Client: How does a small protein grip a site where arginines and acidic side chains lie among nonpolar patches? The target is a CoA-binding domain-containing protein from the Terrabacteria group.

Target sequence: MAAYAASPNAVGPTGADNGEMSDNSEALLDRVVRGARTIAVVGASDNPSRPSYEIASYLHDQGFRIFPVNPKLDGLLGLPSYRALADVPERIDIVDVFRTPSATPEIAEQAVAVGAGALWLQLGVINEQAAAIAARGGLDVVMDRCLLVEHRRLAAKES

Starting minibinder: MRLRFINPELEILDEQLALFRELAGPPVPEDEDDPEAGSPYDARFVKGFERFMLERGIIEEVE

A model of the two together, with the target as the first chain:
Amino acid sequence: MAAYAASPNAVGPTGADNGEMSDNSEALLDRVVRGARTIAVVGASDNPSRPSYEIASYLHDQGFRIFPVNPKLDGLLGLPSYRALADVPERIDIVDVFRTPSATPEIAEQAVAVGAGALWLQLGVINEQAAAIAARGGLDVVMDRCLLVEHRRLAAKES
Amino acid sequence: MRLRFINPELEILDEQLALFRELAGPPVPEDEDDPEAGSPYDARFVKGFERFMLERGIIEEVE
């Protein structure tokens, strides 16, 4: 606890512990994307006008194994949909979240419970409590970024 | 259509995203009654951002 003061962020540790939860450093982004094979899409939709549909479609086309998570969705892209993260039959490398920010602390708890590799909160999805929950559970955390854009950027670096 | 970053440095992407958010205006309001709504931005924002970057020479079309 010496690296983190009781008064959050006041004159506490000058290290990068708070920045690690939401710093979106290039090393973090690259590690999370390069290391991933399986992606659970929380807030998945079969409506093509939704960002979750387009981004899930992109990631599927790039060879990721996609697990749509939405209790009201029958399936997506020819894939079964799951009611909850706990129902996904494989380890999840990235929990990719397209939900209202207020829903995300519970989703972070679920991601920790299933031993996911990372919590990825998409553009505009900002919740520091969710980030803290995931980080305390040992997950990498990316917040307020688009996985499609970052994947495209990483691909350009390695070509 | 396939797109590729000409220069994949994160700082360049960050600058373009910040500029585009300023120019694009406020995010699309959330529909609280829709359990699939969650991102304040929709697919049109992502495509608009890609077009913005394409026009500025940050990414290029391949094929």
């Amino acid at each position: 606890m010496a690296a983190y003061a009781a008064s959050p962020n006041a004159v506490g540790p000058t290290g990068a512990d708070n920045g690690e939860m939401s710093d979106n450093s290039e090393a973090l982004l690259d590690r999370v994307v390069r290391g991933a094979r399986t992606i659970a899409v929380v807030g998945a939709s079969d409506n093509p006008s939704r960002p979750s549909y387009e981004i899930a479609s992109y990631l599927h086309d790039q060879g990721f194994r996609i697990f749509p998570v939405n209790p009201k969705l029958d399936g997506l892209l020819g894939l079964p949909s799951y009611r909850a993260l706990a129902d996904v039959p494989e380890r999840i490398d990235i929990v990719d979240v397209f939900r209202t920010p207020s829903a995300t602390p519970e989703i972070a708890e679920q991601a920790v419970a299933v031993g996911a590799g990372a919590l990825w909160l998409q553009l505009g999805v900002i919740n520091e409590q969710a980030a803290a929950i995931a980080a305390r559970g040992g997950l990498d955390v990316v917040m307020d970024r688009c996985l499609l854009v970052e994947h495209r950027r990483l691909a350009a670096k390695e070509s | 259509m396939r797109l590729r970053f000409i220069n994949p440095e994160l700082e360049i992407l960050d600058e373009q995203l910040a500029l585009f958010r300023e120019l694009a205006g406020p995010p699309v309001p959330e529909d609280e009654d829709d359990p699939e709504a969650g991102s304040p931005y929709d697919a049109r924002f992502v495509k608009g951002f890609e077009r913005f970057m394409l026009e500025r020479g940050i990414i290029e079309e391949v094929e």

Consultant: It has to cover nonpolar surface while leaving charged groups paired or exposed to water. All structures and binding effects here are computed estimates, untested by experiment.

Client: The first candidate has Glu9Trp, Asp14Trp and Glu36Thr. Binder Glu9 grazes target Arg153, Asp14 forms a salt bridge with target Arg145, and Glu36 hydrogen-bonds to target Ser45 and Asn70. What happens?

Consultant: Predicted binding is weaker, with no reliable placement of the binder. Bulky rings or lost polar contacts could be responsible. The starting design remains the baseline, the best so far.

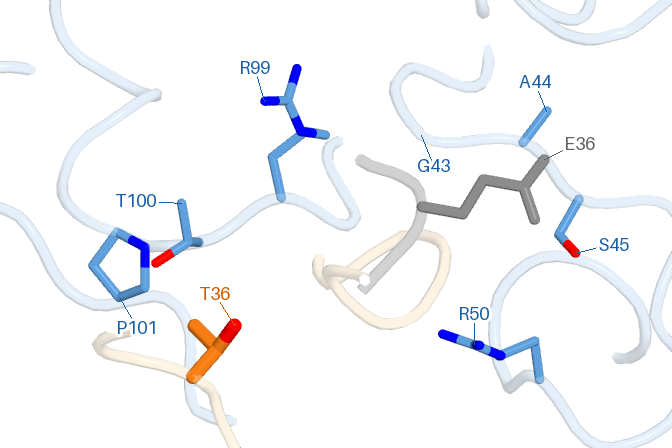
Glu36Thr is overlaid on the earlier pose near target Ser45 and Arg99, with the old side chain gray, the new orange and target residues blue. The close-ups each come from a single predicted structure, whose polar contacts are dashed; a bond that most other predictions lack is treated as absent in the text.

Client: What about Arg21Tyr, Ala37Gly and Pro40Lys? Binder Arg21 pairs with target Asp144, Ala37 brushes target loops around Arg50 and Phe98, and Pro40 rests on target Gly124.

Consultant: These are expected to hurt, and the pose is uncertain. Losing the salt bridge or loosening the backbone may contribute.

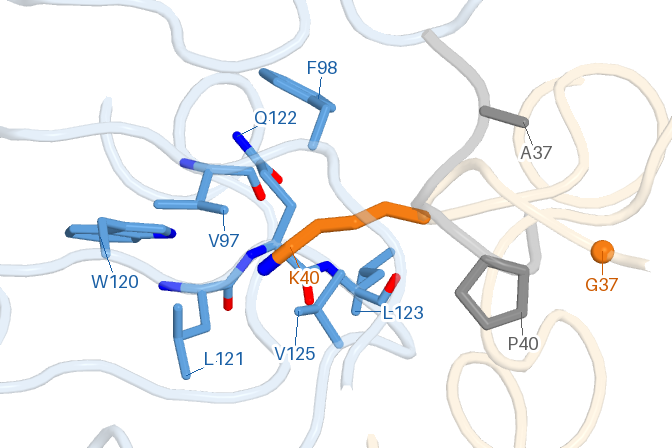
Pro40Lys and Ala37Gly are overlaid on the earlier pose near target Phe98 and Leu123.

Client: And Asp14Asn, Asp42Ser and Ala43Met? Binder Asp14 pairs with target Arg145. In the second helix, Asp42 skims target Ser49 and Pro51, and Ala43 touches target Glu54.

Consultant: Predicted binding is stronger, making this the baseline. Asn14 hydrogen-bonds to target Arg145, Ser42 grazes target Pro51, and Met43 spreads over target Ser49, Pro51 and Glu54. Binder Lys47 gains a salt bridge to that glutamate. Methionine's reach may matter, but no mutation is isolated.

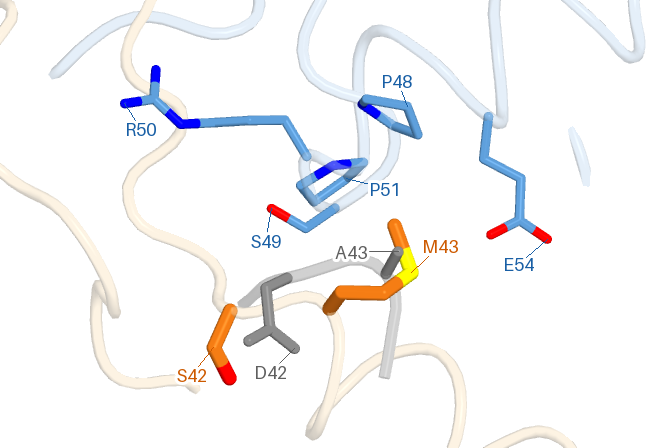
Ala43Met and Asp42Ser appear beside target Ser49, Pro51 and Glu54.

Client: Suppose Ser42Met and Met43Val follow, changing those same contacts around target Pro51?

Consultant: That is expected to hurt greatly, and no dependable pose emerges. Short, branched valine probably lacks methionine's reach, and a methionine next door may not compensate.

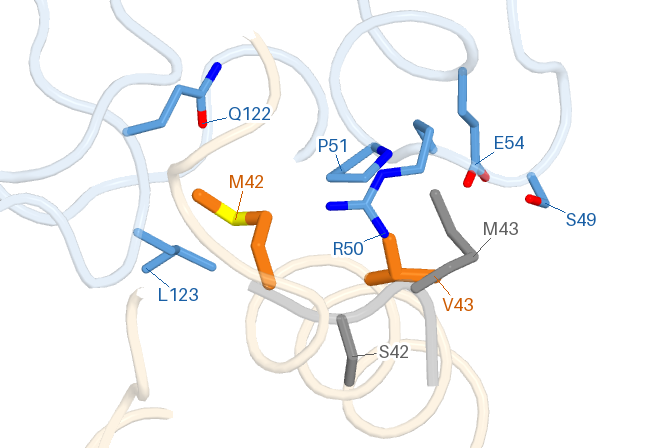
Met43Val and Ser42Met appear near target Pro51 and Glu54.

Client: How about Arg21Glu, Ala37Val and Lys47Leu? Binder Arg21 and Lys47 pair with target Asp144 and Glu54 respectively, while Ala37 lightly meets the target around Gly43.

Consultant: Predicted binding is much weaker. The placement is unclear, but removing the positive partners of both target acids is a plausible cause.

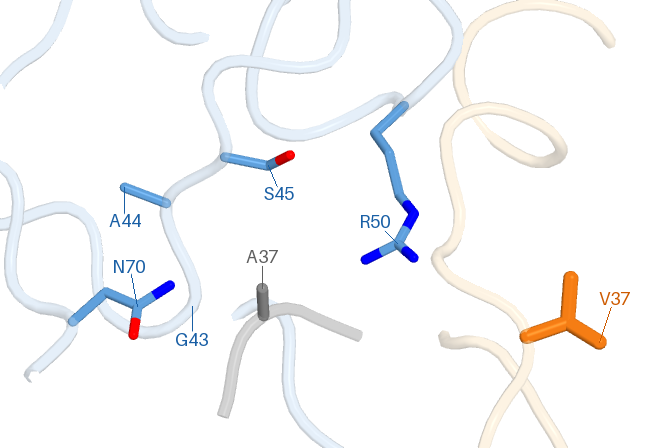
Ala37Val is overlaid on the earlier pose near target Gly43, Arg50 and Asn70.

Client: Consider Leu3Asn, Glu36Lys and Tyr41Thr. Binder Leu3 lies against target Arg152, Glu36 now pairs with target Arg99, and Tyr41 covers target Leu123 and Gly124.

Consultant: The combination is expected to hurt badly, leaving no trustworthy pose. Lysine might repel target Arg99, and both other mutations remove nonpolar surface.

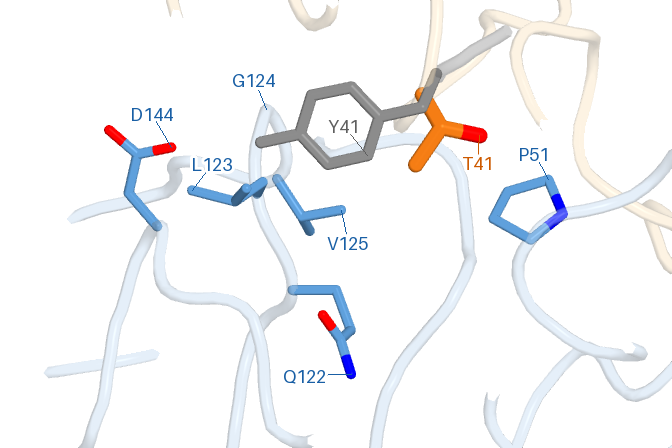
Tyr41Thr is shown with target Leu123 and Gly124.

Client: What of Gln16Ala and Ala24Val, in the first helix? Neither original residue consistently touches the target.

Consultant: They are expected to help, and both enter the baseline. Neither makes steady contact afterward, though binder Tyr41 trades packing against target Gly124 for Pro51. The contacts do not clearly explain the gain.

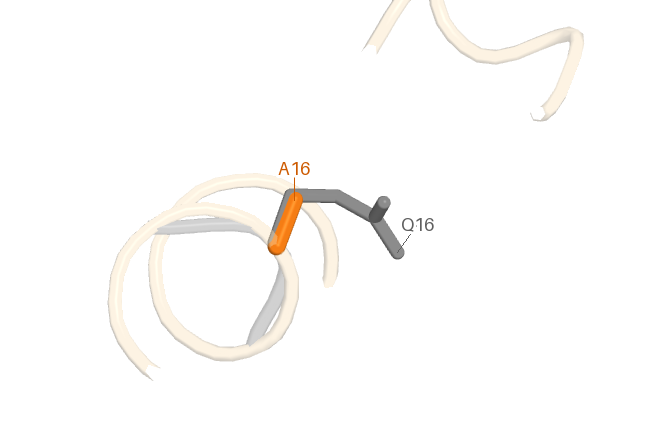
Gln16Ala is shown with no target residue close enough to draw.

Client: Next come Asp31Gly and Glu50Ser. Binder Asp31 grazes target Arg50, and binder Glu50 pairs with target Arg152 while sitting near target Glu54.

Consultant: Predicted binding is far weaker. Neither replacement holds a contact, and binder Tyr41 leaves target Pro51. The salt bridge may have outweighed the nearby repulsion, or glycine may loosen the loop.

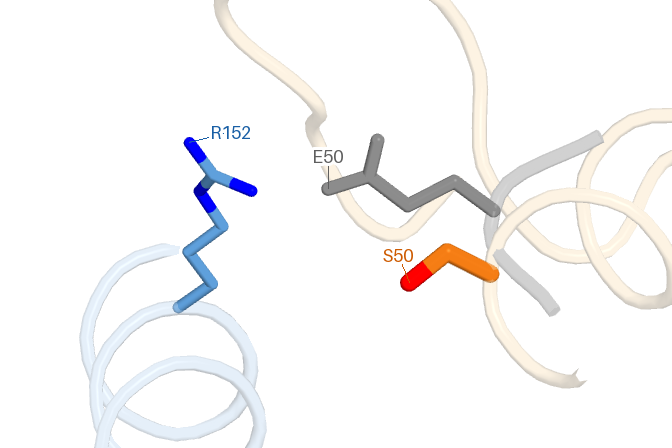
Glu50Ser is shown with target Arg152.

Client: And the loop mutations Glu9Asp, Asp31Ser and Asp34Asn? Binder Glu9 now pairs with target Lys157, and Asp34 with target Arg50, which binder Asp31 brushes.

Consultant: These are expected to hurt. Ser31 keeps the glancing contact, but both salt bridges disappear, presumably because aspartate is shorter and asparagine is uncharged.

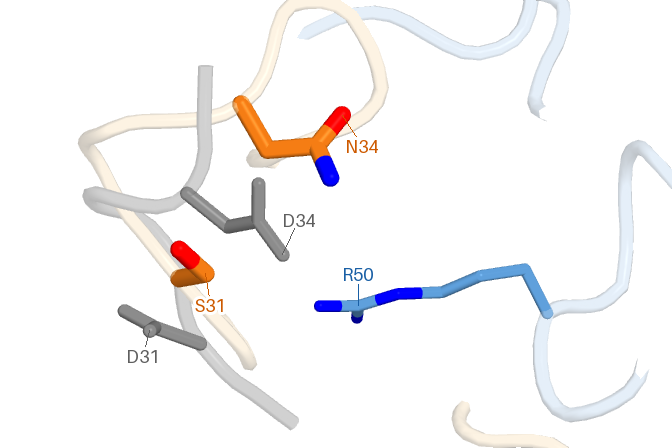
Asp34Asn and Asp31Ser appear beside target Arg50.

Client: What about Pro8Leu with Glu9Thr? Binder Pro8 nestles against target Arg153, Ala156 and Lys157, its backbone hydrogen-bonding to the arginine, while Glu9 pairs with the lysine.

Consultant: Much weaker binding is predicted, without a reliable pose. Proline may hold this loop in shape, and threonine cannot supply the lost charge.

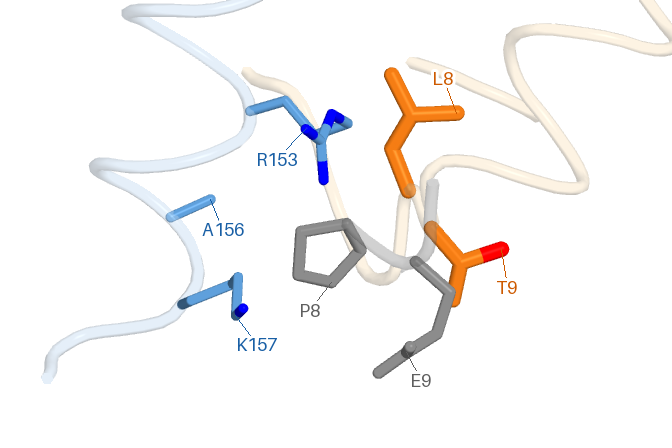
Pro8Leu and Glu9Thr appear with target Arg153, Ala156 and Lys157.

Client: Take Glu36Ser and Tyr41Ile. In this baseline, Glu36 only skims target Gly43 and Asn70, and Tyr41 leans on target Pro51 and Leu123.

Consultant: The pair is expected to hurt considerably, and the placement is doubtful. Branched isoleucine may suit this helix poorly, but its effect cannot be separated from losing the acid.

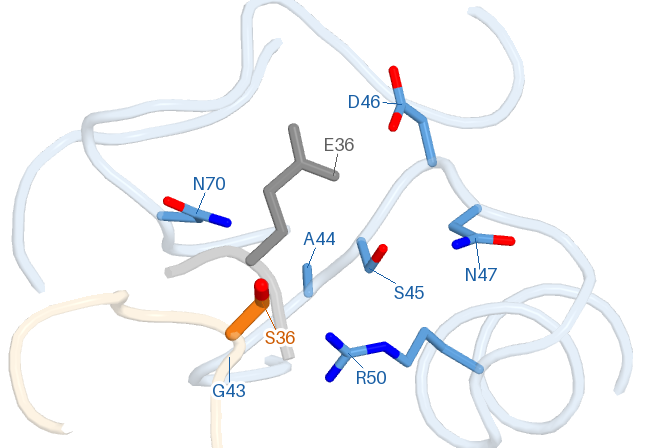
Glu36Ser is shown near target Gly43, Ser45 and Asn70.

Client: How do Leu10Ala and Leu13Asn fare? In the first helix, Leu10 touches target Ser25, Glu26, Leu29 and Arg153, and Leu13 touches target Val149 and Arg153.

Consultant: Predicted binding is far weaker, with no settled pose. A smaller side chain and a polar one probably cover this nonpolar patch poorly.

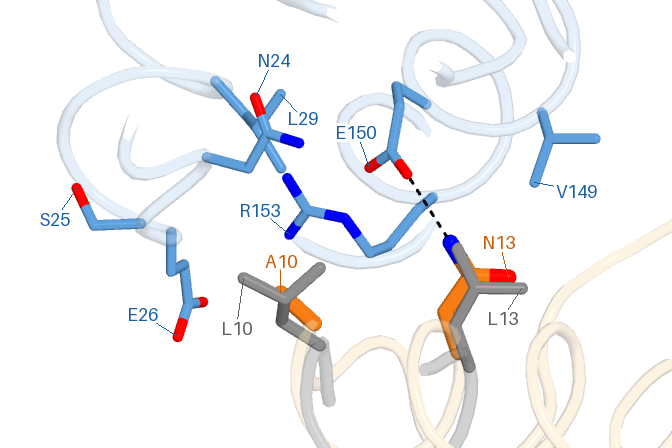
Leu10Ala and Leu13Asn appear with target Leu29, Val149 and Arg153.

Client: And Phe5Met with Arg21Asp? On the binder's strand, Phe5 lies against target Val149, Arg152 and Arg153. Binder Arg21 pairs with target Asp144, close to target Arg145.

Consultant: They are expected to hurt severely. The pose is unresolved, but aspartate could repel target Asp144, and methionine lacks the ring's flat face.

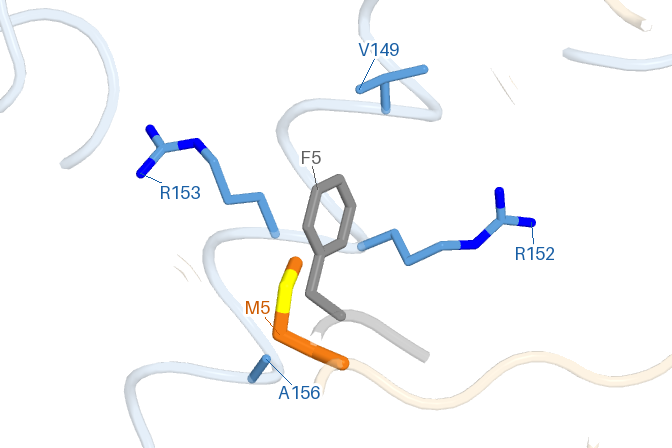
Phe5Met is overlaid on the earlier pose near target Val149, Arg152 and Arg153.

Client: Another candidate has Ile12Val, Leu23Lys and Tyr41Glu. Of the original residues, only Tyr41 has steady contacts, with target Pro51 and Leu123.

Consultant: Stronger binding is predicted, so this becomes the baseline. None of the replacements makes lasting contact, but the binder shifts. Its Pro29 meets target Pro101 and Gly124, its Glu30 meets target Arg50, and its Met43 leaves target Glu54. The gain may come from reseating the loop, and the tyrosine appears dispensable in this pose.

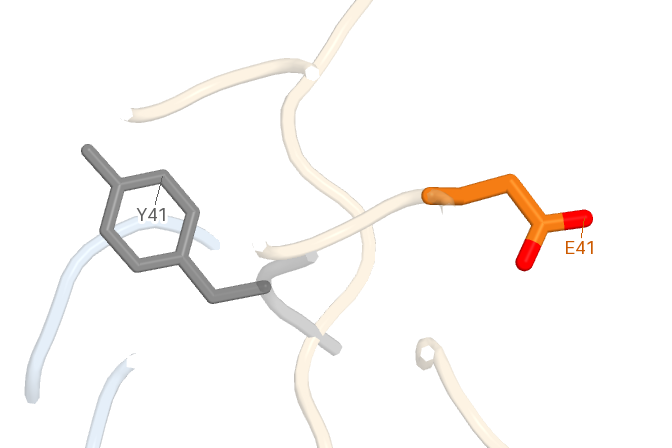
Tyr41Glu is shown with the old binder overlaid on the new pose and no target residue close enough to draw.

Client: What about Glu15Arg, Met53Leu and Ile58Val? None of these positions steadily touches the target.

Consultant: Predicted binding is much weaker. They still lack steady contacts, yet the pose moves. Binder Pro27, Pro29 and Glu30 lose packing against target Leu123, Gly124 and Arg50 respectively, while binder Leu17 and Pro35 gain contacts. The effect seems indirect.

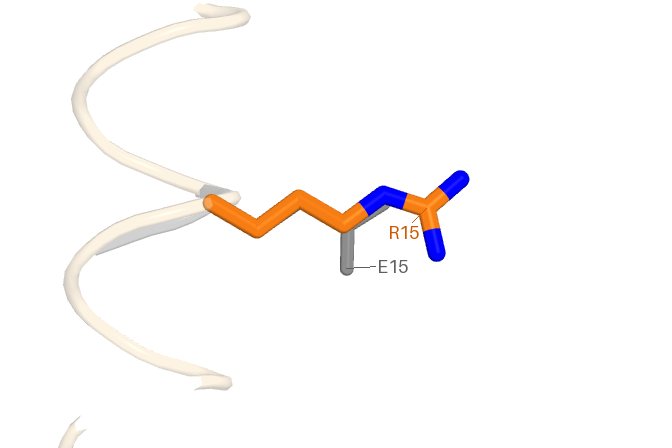
Glu15Arg is shown without any target residue in drawing range.

Client: Consider Phe5Tyr, Leu10Trp and Glu32Ser. Binder Phe5 and Leu10 cover the patch around target Val149 and Leu29, and Glu32 hydrogen-bonds to target Asn70 and pairs with target Arg99.

Consultant: These are expected to hurt greatly. Tyr5 hydrogen-bonds to the backbone of target Val149, and Trp10 also reaches target Ser22 and Arg145. However, Ser32 touches only target Gly43, and binder Leu3 and Pro8 lose their backbone hydrogen bonds to the target. Added bulk may not repay the lost polar contacts.

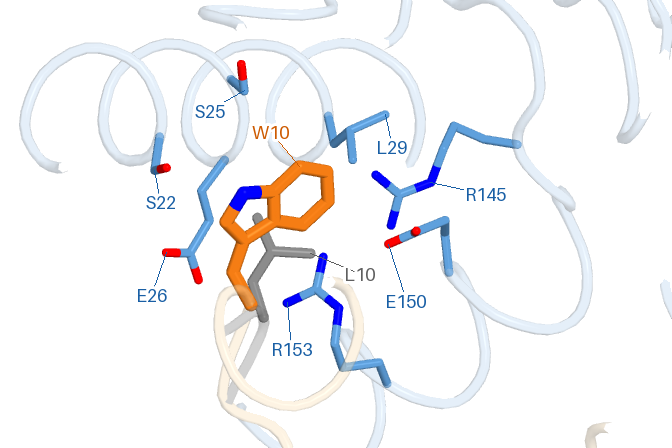
Leu10Trp appears among target Ser22, Leu29, Arg145 and Arg153.

Client: And Ser39Asp, Ser42Leu and Glu50Val? Binder Ser39 brushes target Ser49 and Arg50, Ser42 touches target Pro51, and Glu50 pairs with target Arg152.

Consultant: Far weaker binding is predicted, with an uncertain placement. Valine cannot keep the salt bridge, and leucine might crowd target Pro51.

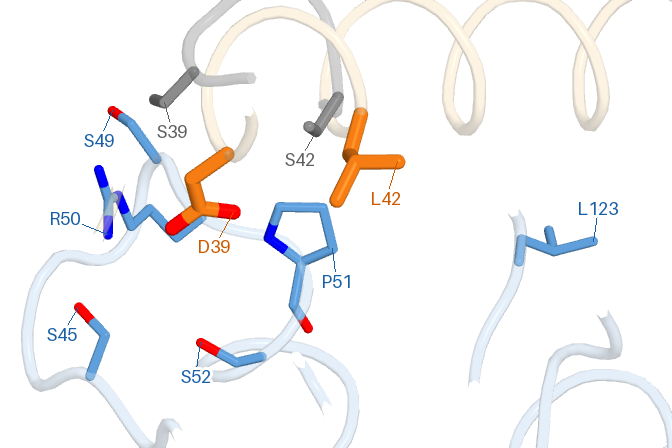
Ser39Asp and Ser42Leu are overlaid on the earlier pose near target Ser49, Arg50 and Pro51.

Client: What of Arg21Ile and Pro27Asp? Binder Arg21 pairs with target Asp144, and Pro27 rests on target Leu123 and Gly124.

Consultant: They are expected to hurt substantially, and no dependable pose results. Both may mismatch their surroundings, putting a hydrocarbon beside an acid and a charge beside a leucine.

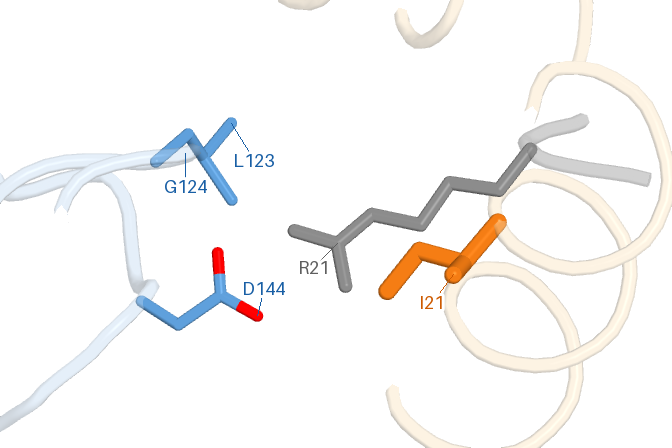
Arg21Ile is shown with target Leu123, Gly124 and Asp144.

Client: Which design comes out best?

Consultant: The one carrying Ile12Val, Asp14Asn, Gln16Ala, Leu23Lys, Ala24Val, Tyr41Glu, Asp42Ser and Ala43Met. Its predicted binding is far stronger than the starting design's, and its interface is modelled with confidence.

Final sequence: MRLRFINPELEVLNEALALFREKVGPPVPEDEDDPEAGSPESMRFVKGFERFMLERGIIEEVE

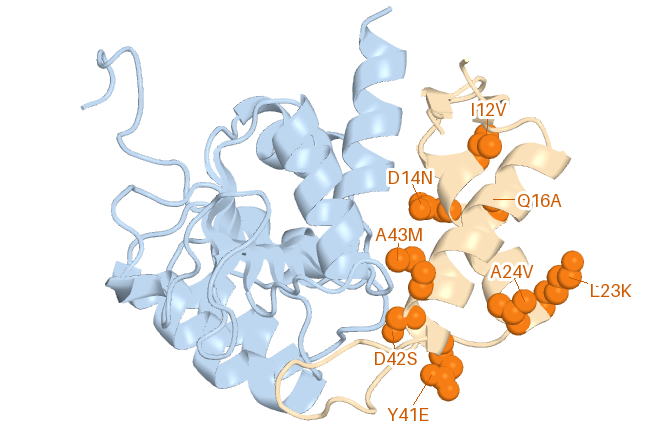
The final complex shows the target in pale blue and the binder in pale orange, with side chains that differ from the start as orange spheres.

Client: So what does this target want from a binder?

Consultant: The predictions favor nonpolar side chains at binder Leu3, Phe5, Pro8, Leu10 and Leu13, covering target Leu29, Val149, Arg152 and Arg153. Binder Pro27, Pro29 and Phe45 cover the region around target Leu123 and Gly124, while a small Ser42 and a long Met43 meet target Pro51.

They also favor matched polar partners: binder Asn14, Arg21, Lys47 and Glu50 with target Arg145, Asp144, Glu54 and Arg152 respectively. The binder's acidic loop, Glu30 through Asp33, engages target Arg50, Lys72 and Arg99.

Because the mutations come in groups, individual roles remain inferences. Still, the predictions argue against removing those charge pairs, shrinking or enlarging the nonpolar cluster around binder Leu10, and assuming that positions without contacts are free to change.